# A nanobody against UPF0125 protein HAPS_0712

Our target is UPF0125 protein HAPS_0712 from Gammaproteobacteria: MVSDTQKIVVEVIYAYPEKYFYKKMELDNPLSIQNVILQSGVLQKHTEIDLRENKVGVFSRPAKLTDMVENGDRIEIYRPLIADPKEIRRKRAEEQKK

Our starting nanobody, numbered sequentially along the chain: DVQLVESGGGLVQAGGSLGLSCAASGTSISSGFAGWYRQAPGKQREMVATSITADRTSYADSAKGRFTISRDNAKNTVYLQMNSLKPEDTAVYYCNYFRLGAYSGDGNYWGQGTQVTVSS

Computed backbone of the complex, before any changes:
């Protein structure tokens, strides 16, 4: 592949109903999922996101932050899983305020 | 029990137009993102258009100015109007719905696809 550089078009979404995030990004070169997320601005806009807590995927397939994106990928940041019963009750109370 | 059913695909000559629809059942499309993706043989799937809200959309550069995504929440249907079609638009077109609020990828739904073939 010489001189014919194709843009890599990806989407970044955050799956929180009323405070969702959506951004389409055009990349000149492949980036890791982590770098795409960092460059999208989603972490600045949604400070509650912690990539150790929030699972990520590409079209419902679990993904690693070190995976390289491909054209057409949609990177999905899900709501955190809660294993602690106290955290579950707290999160449910927070959800009910909305 | 969520189903997405695409229709409107077919064979069309270059320069022609084609309208796709995607009827959803088992969920309301107002609770998430609805979009169109396409895949040609031997190529990666690519985004064509995403309806983010009733007033906010995103298009691939290859679709801008030629394609229009819209949604009708009352009919629970998303549409893709394709004008000025080119042979390069030949692909299977898939409807996608992503329900907001998922803790994992299980809020993601796909139709079976509809073939669009643009002859030169």
């Amino acid at each position: 592949m010489v001189s014919d550089t194709q843009k890599i078009v990806v989407e970044v979404i955050y799956a929180y109903p009323e405070k969702y995030f959506y951004k389409k990004m055009e990349l000149d070169n492949p980036l890791s999922i982590q770098n795409v997320i960092l460059q999208s601005g989603v972490l600045q806009k949604h400070t509650e996101i912690d990539l150790r807590e929030n699972k990520v995927g590409v079209f419902s397939r679990p993904a690693k932050l070190t995976d390289m994106v491909e054209n057409g990928d949609r990177i999905e940041i899900y709501r955190p899983l809660i294993a602690d019963p106290k955290e579950i009750r707290r999160k449910r109370a927070e959800e009910q305020k909305k | 029990d969520v189903q997405l059913v695409e229709s409107g695909g077919g064979l069309v000559q270059a320069g022609g137009s084609l309208g796709l629809s995607c009827a959803a059942s088992g969920t309301s499309i107002s609770s998430g993102f609805a979009g169109w993706y396409r895949q040609a043989p031997g190529k990666q799937r690519e985004m064509v258009a995403t309806s983010i809200t009733a007033d906010r959309t995103s298009y691939a550069d290859s679709a801008k100015g030629r394609f229009t995504i819209s949604r009708d929440n009352a009919k629970n249907t998303v549409y893709l109007q394709m004008n000025s079609l080119k042979p390069e638009d030949t692909a299977v077109y898939y409807c996608n719905y992503f329900r907001l609020g998922a803790y994992s990828g299980d809020g993601n739904y796909w139709g079976q696809g509809t073939q669009v073939t643009v002859s030169s």

Every structure here, and every gain, loss or neutral effect, is a computational estimate rather than a measurement.

## Round 1: Phe33Leu

If we introduce Phe33Leu, the predicted verdict for binding is improvement. In CDR1, phenylalanine lies against the target's Ile13, Tyr20 and Tyr22, while leucine keeps only Tyr22. The contacts do not explain the gain. This variant becomes the parent sequence.

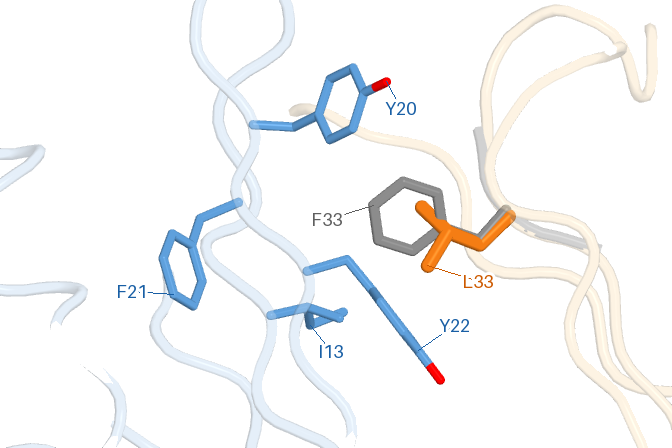
Phe33Leu near target Ile13, Tyr20 and Tyr22, with the old side chain gray, the new one orange and target residues blue. In every panel, a dashed line is a polar contact in that particular model; the discussion ignores those that don't recur across predictions.

## Round 2: Ile52Phe + Ala54Asp + Ser104Pro

We change the binder by Ile52Phe + Ala54Asp + Ser104Pro, and predicted binding is enhanced. In CDR2, Phe52 offers an aromatic ring to the target's Tyr20 and Tyr22, which isoleucine also touched, and Asp54 adds a hydrogen bond to Tyr20. In CDR3, serine only grazed target Tyr78, but Pro104 nestles against Lys55, Tyr78 and Leu81. We cannot apportion the credit, and all three enter the parent sequence.

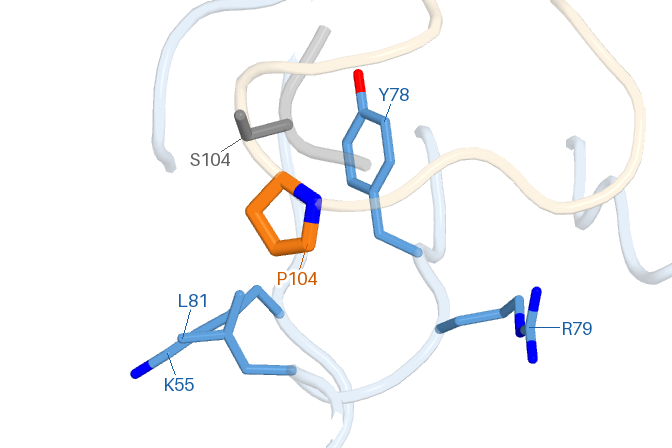
Ser104Pro with target Lys55, Tyr78, Arg79 and Leu81.

## Round 3: Phe98Leu + Ala102Gly + Tyr103Ser

Under Phe98Leu + Ala102Gly + Tyr103Ser, predicted affinity drops sharply. Leu98 trades the target's Glu76 and Tyr78 for Ala15. Gly102 loses alanine's backbone hydrogen bond to target Arg79, and Ser103 gives up tyrosine's contacts with Arg79, Pro80 and Ile82. Shrinking these side chains together probably loosens CDR3. We keep the parent sequence.

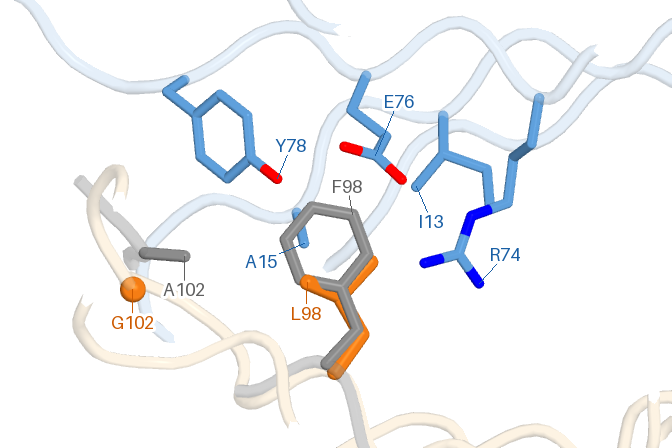
Phe98Leu + Ala102Gly with target Ile13, Ala15, Arg74, Glu76 and Tyr78.

## Round 4: Tyr103Arg

Next is the Tyr103Arg variant, and the computed verdict is a roughly equivalent binder. Like tyrosine, arginine lies along the target's Arg79, and it hydrogen-bonds to the Pro80 backbone. That may offset losing Ile82 and bringing positive charges together. We do not adopt it here.

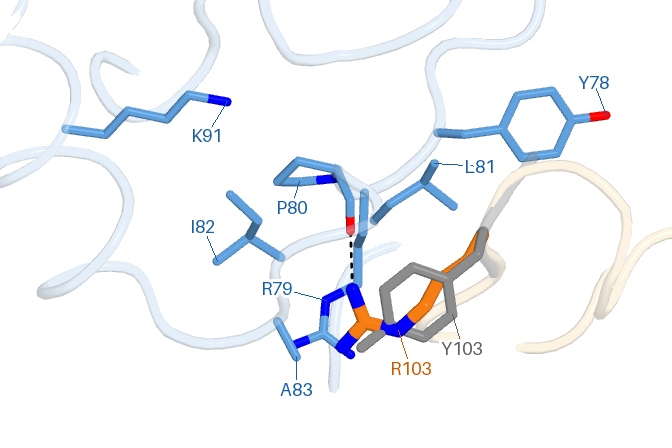
Tyr103Arg with target Arg79, Pro80, Leu81 and Ile82.

## Round 5: Gly26Phe + Phe52Leu + Arg99Gly

In our calculations, Gly26Phe + Phe52Leu + Arg99Gly is predicted to weaken binding greatly. Binder position 26 stays off the interface, and 99 still only brushes target Ala15. Leu52 keeps the target's Tyr20 and Tyr22, although neighboring Asp54 lets go of Tyr20. Losing the ring or altering loop flexibility could be responsible. The parent sequence stands.

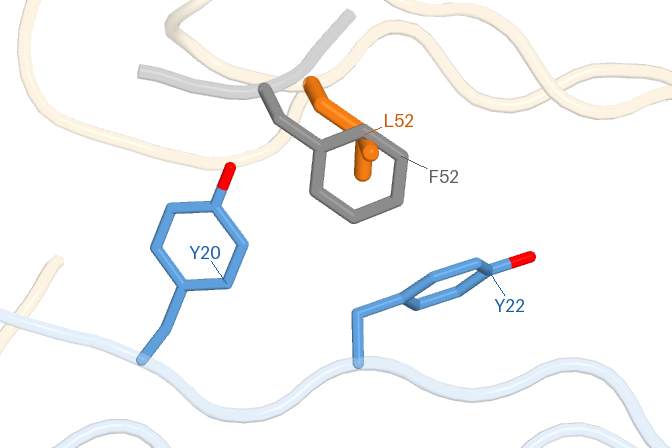
Phe52Leu with target Tyr20 and Tyr22.

## Round 6: Leu100Phe

Our model suggests that Leu100Phe hinders recognition of the target. This CDR3 leucine rests on the target's Ala15, Glu18 and Lys19. Phenylalanine exchanges Ala15 for Tyr20, while the binder's Asp54 stops packing against that tyrosine. The ring may fit this spot less well, and we retain leucine.

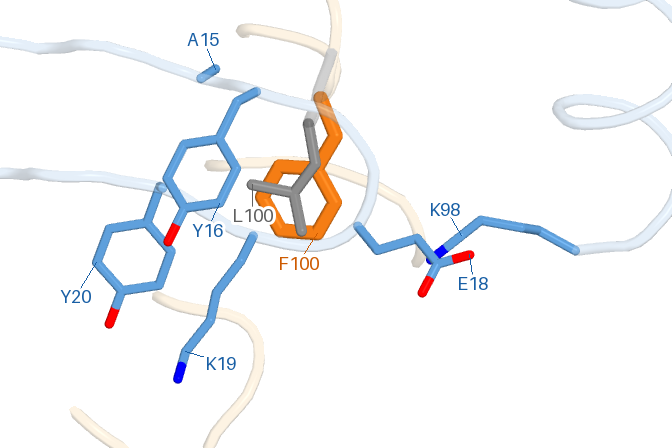
Leu100Phe with target Ala15, Glu18, Lys19 and Tyr20.

## Round 7: Phe52Leu + Phe98Leu + Gly101Tyr + Tyr103Ser

If we introduce Phe52Leu + Phe98Leu + Gly101Tyr + Tyr103Ser, the prediction is severe impairment. The binder shifts on the target. Gly101 made backbone hydrogen bonds to target Ala15, Tyr16 and Arg79, whereas tyrosine merely leans on Pro17. Leu52 keeps its partners, but Leu98 retains only target Ile13, and Ser103 loses Arg79. Disrupted backbone pairing is a plausible contributor. We carry nothing forward.

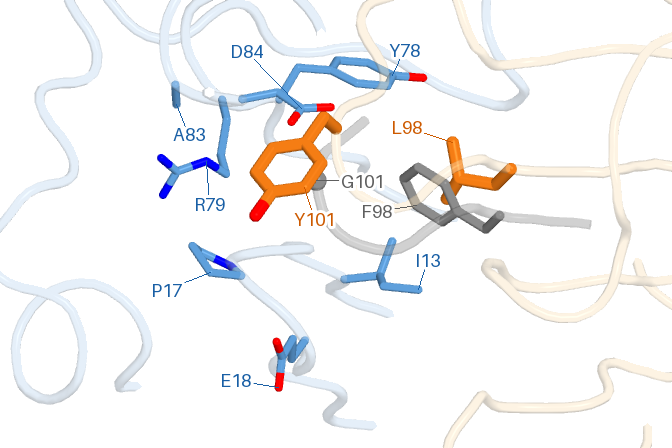
Gly101Tyr + Phe98Leu with target Ile13, Pro17, Tyr78 and Arg79.

## Round 8: Tyr59Glu + Arg99Asp + Pro104Glu

We change the binder by Tyr59Glu + Arg99Asp + Pro104Glu, and a large predicted impairment follows. Position 59 in CDR2 loses its backbone hydrogen bond to target Lys24, and Asp99 finds no lasting partner. Glu104 pairs with the target's Arg79 backbone but abandons Lys55 and Tyr78. The binder's Gly101 also detaches from Ala15 and Tyr16, suggesting a disturbed loop. The parent sequence is unchanged.

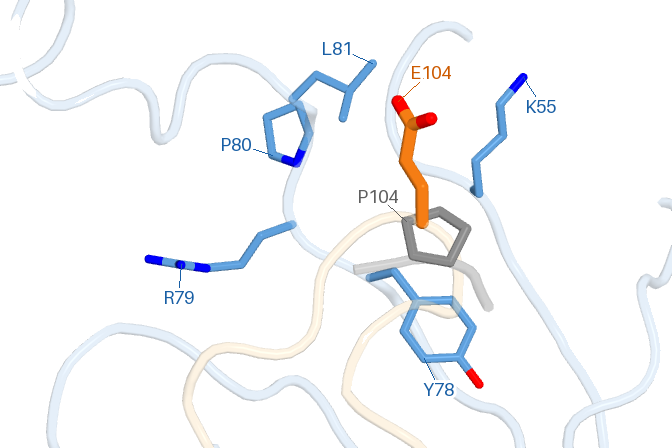
Pro104Glu with target Lys55, Tyr78, Arg79 and Leu81.

## Round 9: Ser28Thr + Ala34Val + Phe98Leu + Tyr103Arg

Under Ser28Thr + Ala34Val + Phe98Leu + Tyr103Arg, predicted affinity goes up. Neither CDR1 position touches the target steadily, before or after. Leu98 sits on the target's hydrophobic Ile13 and Ala15, releasing Glu76 and Tyr78. Arg103 lies against target Arg79 and Ile82 and hydrogen-bonds to the Pro80 backbone. Tyr103Arg alone was neutral, so the gain presumably needs at least one of the other mutations. All four join the parent sequence.

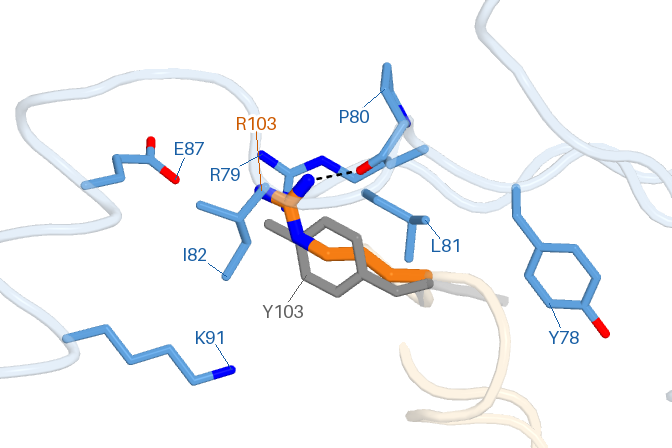
Tyr103Arg with target Arg79, Pro80, Leu81 and Ile82.

## Round 10: Ser58Gln + Asn96Leu + Ala102Thr

For the Ser58Gln + Asn96Leu + Ala102Thr variant, the computed verdict is a badly impaired binder. No reliable complex emerges, so we reason from the parent sequence, which we keep. There, Ser58 hydrogen-bonds to target Tyr22, Asn96 to target Arg74, and Ala102 fits against target Tyr78. Leucine's side chain cannot hydrogen-bond, and the other replacements may be too bulky.

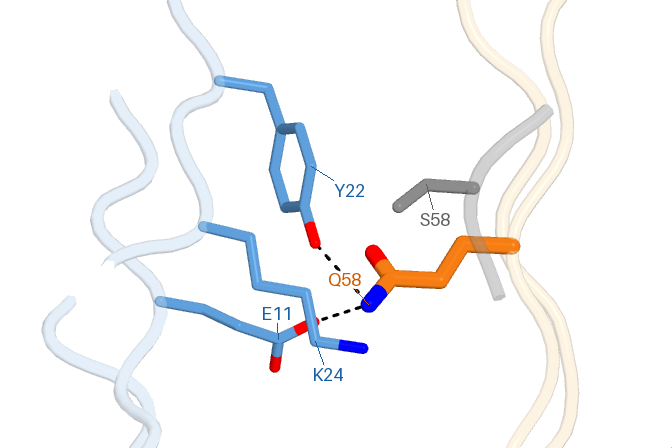
Ser58Gln with target Glu11, Tyr22 and Lys24.

## Round 11: Ala102Arg

In our calculations, Ala102Arg is predicted to weaken binding drastically, leaving the binder's placement uncertain. Alanine tucks its methyl group against the target's Tyr78 while its backbone pairs with Arg79. Glycine and threonine also appeared here in much poorer variants, though with other mutations, so we infer a snug, alanine-sized space. Alanine stays.

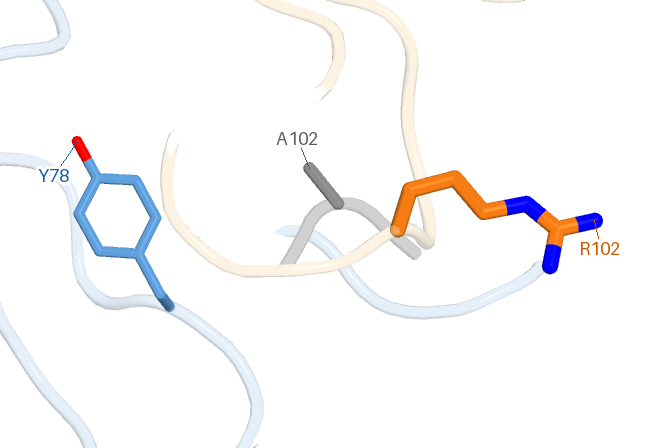
Ala102Arg with target Tyr78.

## Round 12: Phe52Ala + Ser58Trp + Leu98Tyr + Arg99Gln

Our model suggests that Phe52Ala + Ser58Trp + Leu98Tyr + Arg99Gln severely hinders recognition. We have no trustworthy arrangement to inspect. The mutations remove a ring from the target's Tyr20 and Tyr22, add bulk beside Tyr22 and Ile13, and replace an arginine that scarcely reached Ala15. We cannot single out a cause, and adopt none.

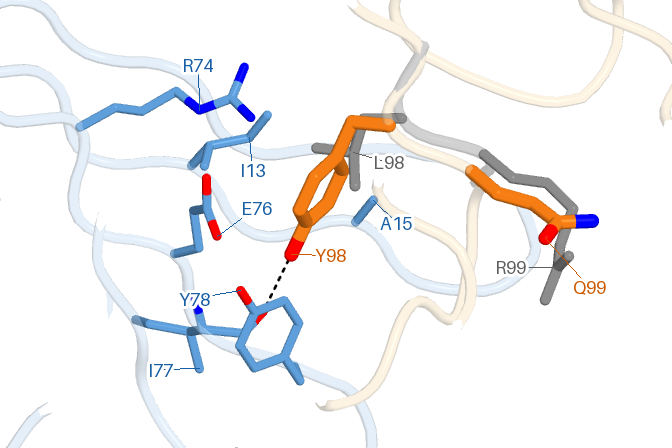
Leu98Tyr + Arg99Gln with target Ile13, Ala15, Glu76 and Tyr78.

## Round 13: Pro104Phe

If we introduce Pro104Phe, the predicted verdict is essentially no change. Phenylalanine keeps proline's contacts with the target's Lys55 and Tyr78 and exchanges Leu81 for Arg61 and Pro62. This site apparently has room for a larger nonpolar group, but proline remains in the parent sequence.

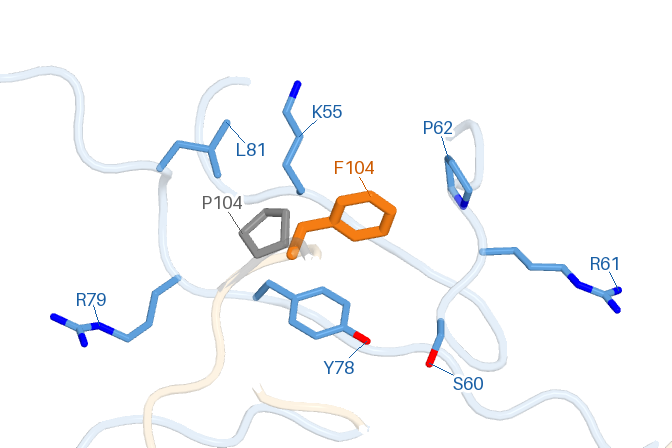
Pro104Phe with target Lys55, Arg61, Pro62, Tyr78 and Leu81.

## Round 14: Leu100Asn

We change the binder by Leu100Asn, and predicted binding is impaired. Leucine lies against the target's Glu18 and Lys19, while the shorter-reaching, polar asparagine touches only Pro17. A new salt bridge from binder Asp54 to target Lys19 apparently cannot compensate. We keep leucine.

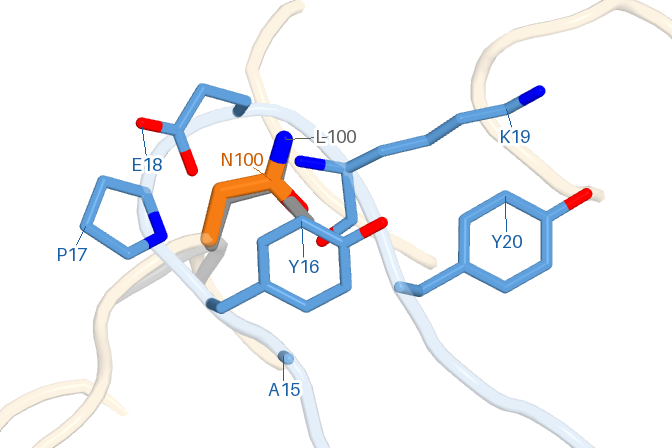
Leu100Asn with target Pro17, Glu18 and Lys19.

## Round 15: Leu100Ile

Under Leu100Ile, predicted affinity goes down. Isoleucine keeps the target's Glu18 and Lys19 and adds Pro17 and Tyr20, yet binder Gly101 loses its backbone hydrogen bond to target Tyr16. Taken with phenylalanine and asparagine, this suggests that leucine's particular shape matters, beyond being hydrophobic. The parent sequence stands.

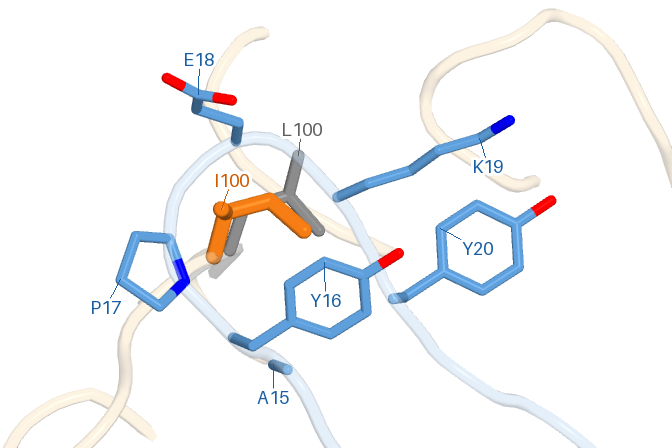
Leu100Ile with target Tyr16, Pro17, Glu18, Lys19 and Tyr20.

## Round 16: Leu33Ile + Asp54Asn + Leu98Ile

Now the Leu33Ile + Asp54Asn + Leu98Ile variant, where the computed verdict is a much poorer binder. Ile33 still touches the target's Ile13 and Tyr20, Asn54 still hydrogen-bonds to Tyr20, and Ile98 swaps Ala15 for Arg74. Such modest differences do not explain so large a loss. We keep none of these mutations.

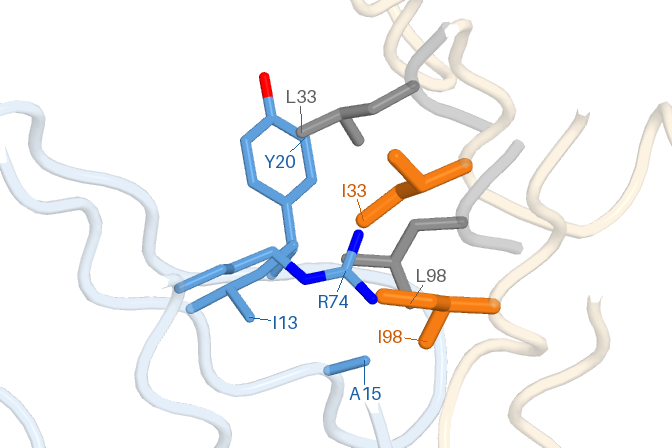
Leu33Ile + Leu98Ile with target Ile13, Ala15, Tyr20 and Arg74.

## Round 17: Leu33Phe + Asp54Gln + Leu98Phe + Pro104Leu

In our calculations, Leu33Phe + Asp54Gln + Leu98Phe + Pro104Leu is predicted to weaken binding. Phe33 keeps leucine's partners, Phe98 adds target Glu76 and Tyr78, and Leu104 trades target Leu81 for Pro62. Gln54 loses target Tyr20, and binder Gly101 loses its bond to target Tyr16. Those losses may outweigh the extra packing. We retain the parent sequence.

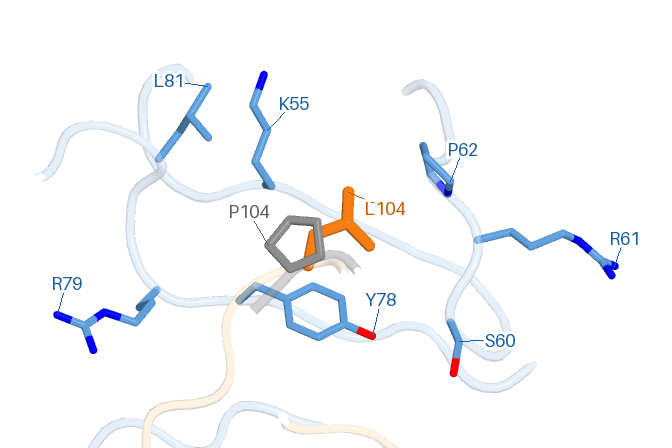
Pro104Leu with target Lys55, Pro62, Tyr78 and Leu81.

## Round 18: Leu33Gly

Our model suggests that Leu33Gly strongly hinders recognition, and it yields no dependable binding geometry. In the parent sequence, leucine covers the target's Ile13 and Tyr20. Glycine probably leaves a gap over that hydrophobic patch and makes CDR1 more flexible. Leucine stays.

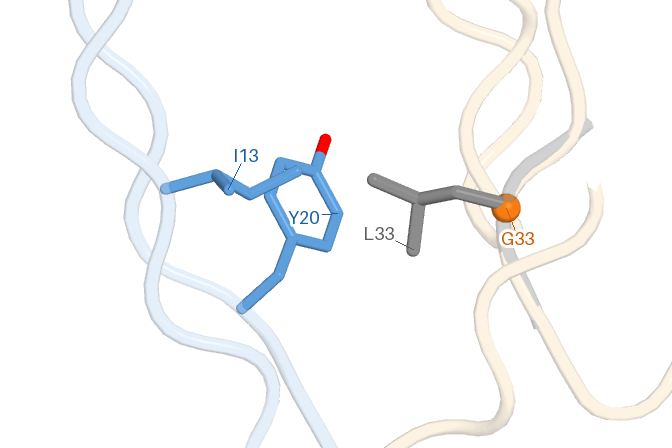
Leu33Gly, laid onto the parent sequence's pose, with target Ile13 and Tyr20.

## Round 19: Gly101Gln + Pro104Gln + Asn108Asp

If we introduce Gly101Gln + Pro104Gln + Asn108Asp, the prediction is major impairment. Gln101 loses the backbone bonds to target Ala15 and Tyr16, and Gln104 keeps only Tyr78. The binder's Asn108 hydrogen-bonded to target Ser60, Arg74, Glu76 and Tyr78. Aspartate keeps Ser60 and forms a salt bridge with Arg74, but sits near negative Glu76, and its side chain cannot donate hydrogen bonds. Any of these changes could contribute, and we adopt none.

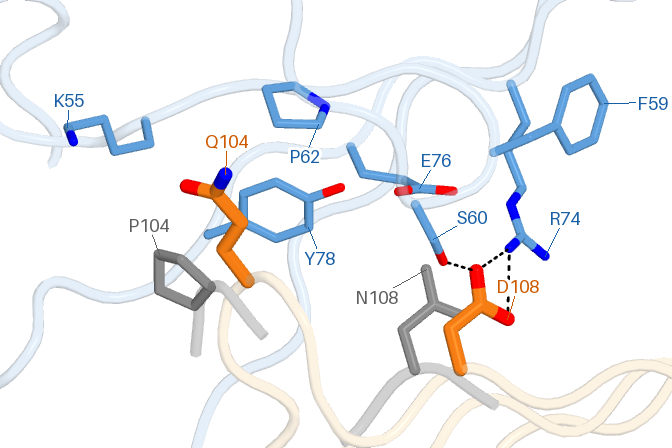
Asn108Asp + Pro104Gln with target Lys55, Ser60, Arg74, Glu76 and Tyr78.

## The resulting design

Our best design comes from round 9, with a confidently modelled interface and far better predicted binding than the start. It carries Ser28Thr + Phe33Leu + Ala34Val + Ile52Phe + Ala54Asp + Phe98Leu + Tyr103Arg + Ser104Pro.

Its sequence is: DVQLVESGGGLVQAGGSLGLSCAASGTTISSGLVGWYRQAPGKQREMVATSFTDDRTSYADSAKGRFTISRDNAKNTVYLQMNSLKPEDTAVYYCNYLRLGARPGDGNYWGQGTQVTVSS

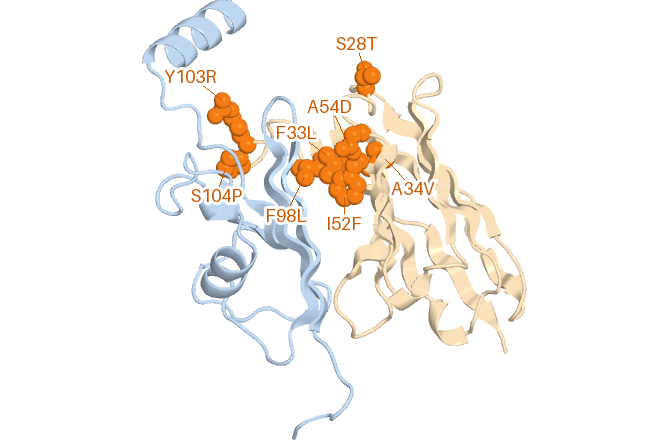
The final complex, with the target pale blue, the binder pale orange and side chains that differ from the start as orange spheres.

## What this target wants

Over the target's Ile13, Ala15, Tyr20 and Tyr22, the predictions favor nonpolar cover from binder Leu33, Phe52 and Leu98, with Asp54 and Ser58 hydrogen-bonding to the tyrosines. The framework's Tyr37, Arg45 and Trp110 lie against target Phe59, though we never varied them.

In CDR3, they favor leucine at 100, then glycine and alanine at 101 and 102, whose backbones pair with target Ala15, Tyr16 and Arg79. Position 103 accepts tyrosine or arginine, and 104 proline or phenylalanine. Asn96 and Asn108 offer neutral hydrogen-bonding groups around target Arg74. Several of these preferences rest only on combined mutations.

The predictions argue against stripping the side chain from 33, replacing Leu100 even with isoleucine, or crowding 102, and less directly against any side chain at 101. They favor close fit and intact backbone pairing over simply touching more of the target.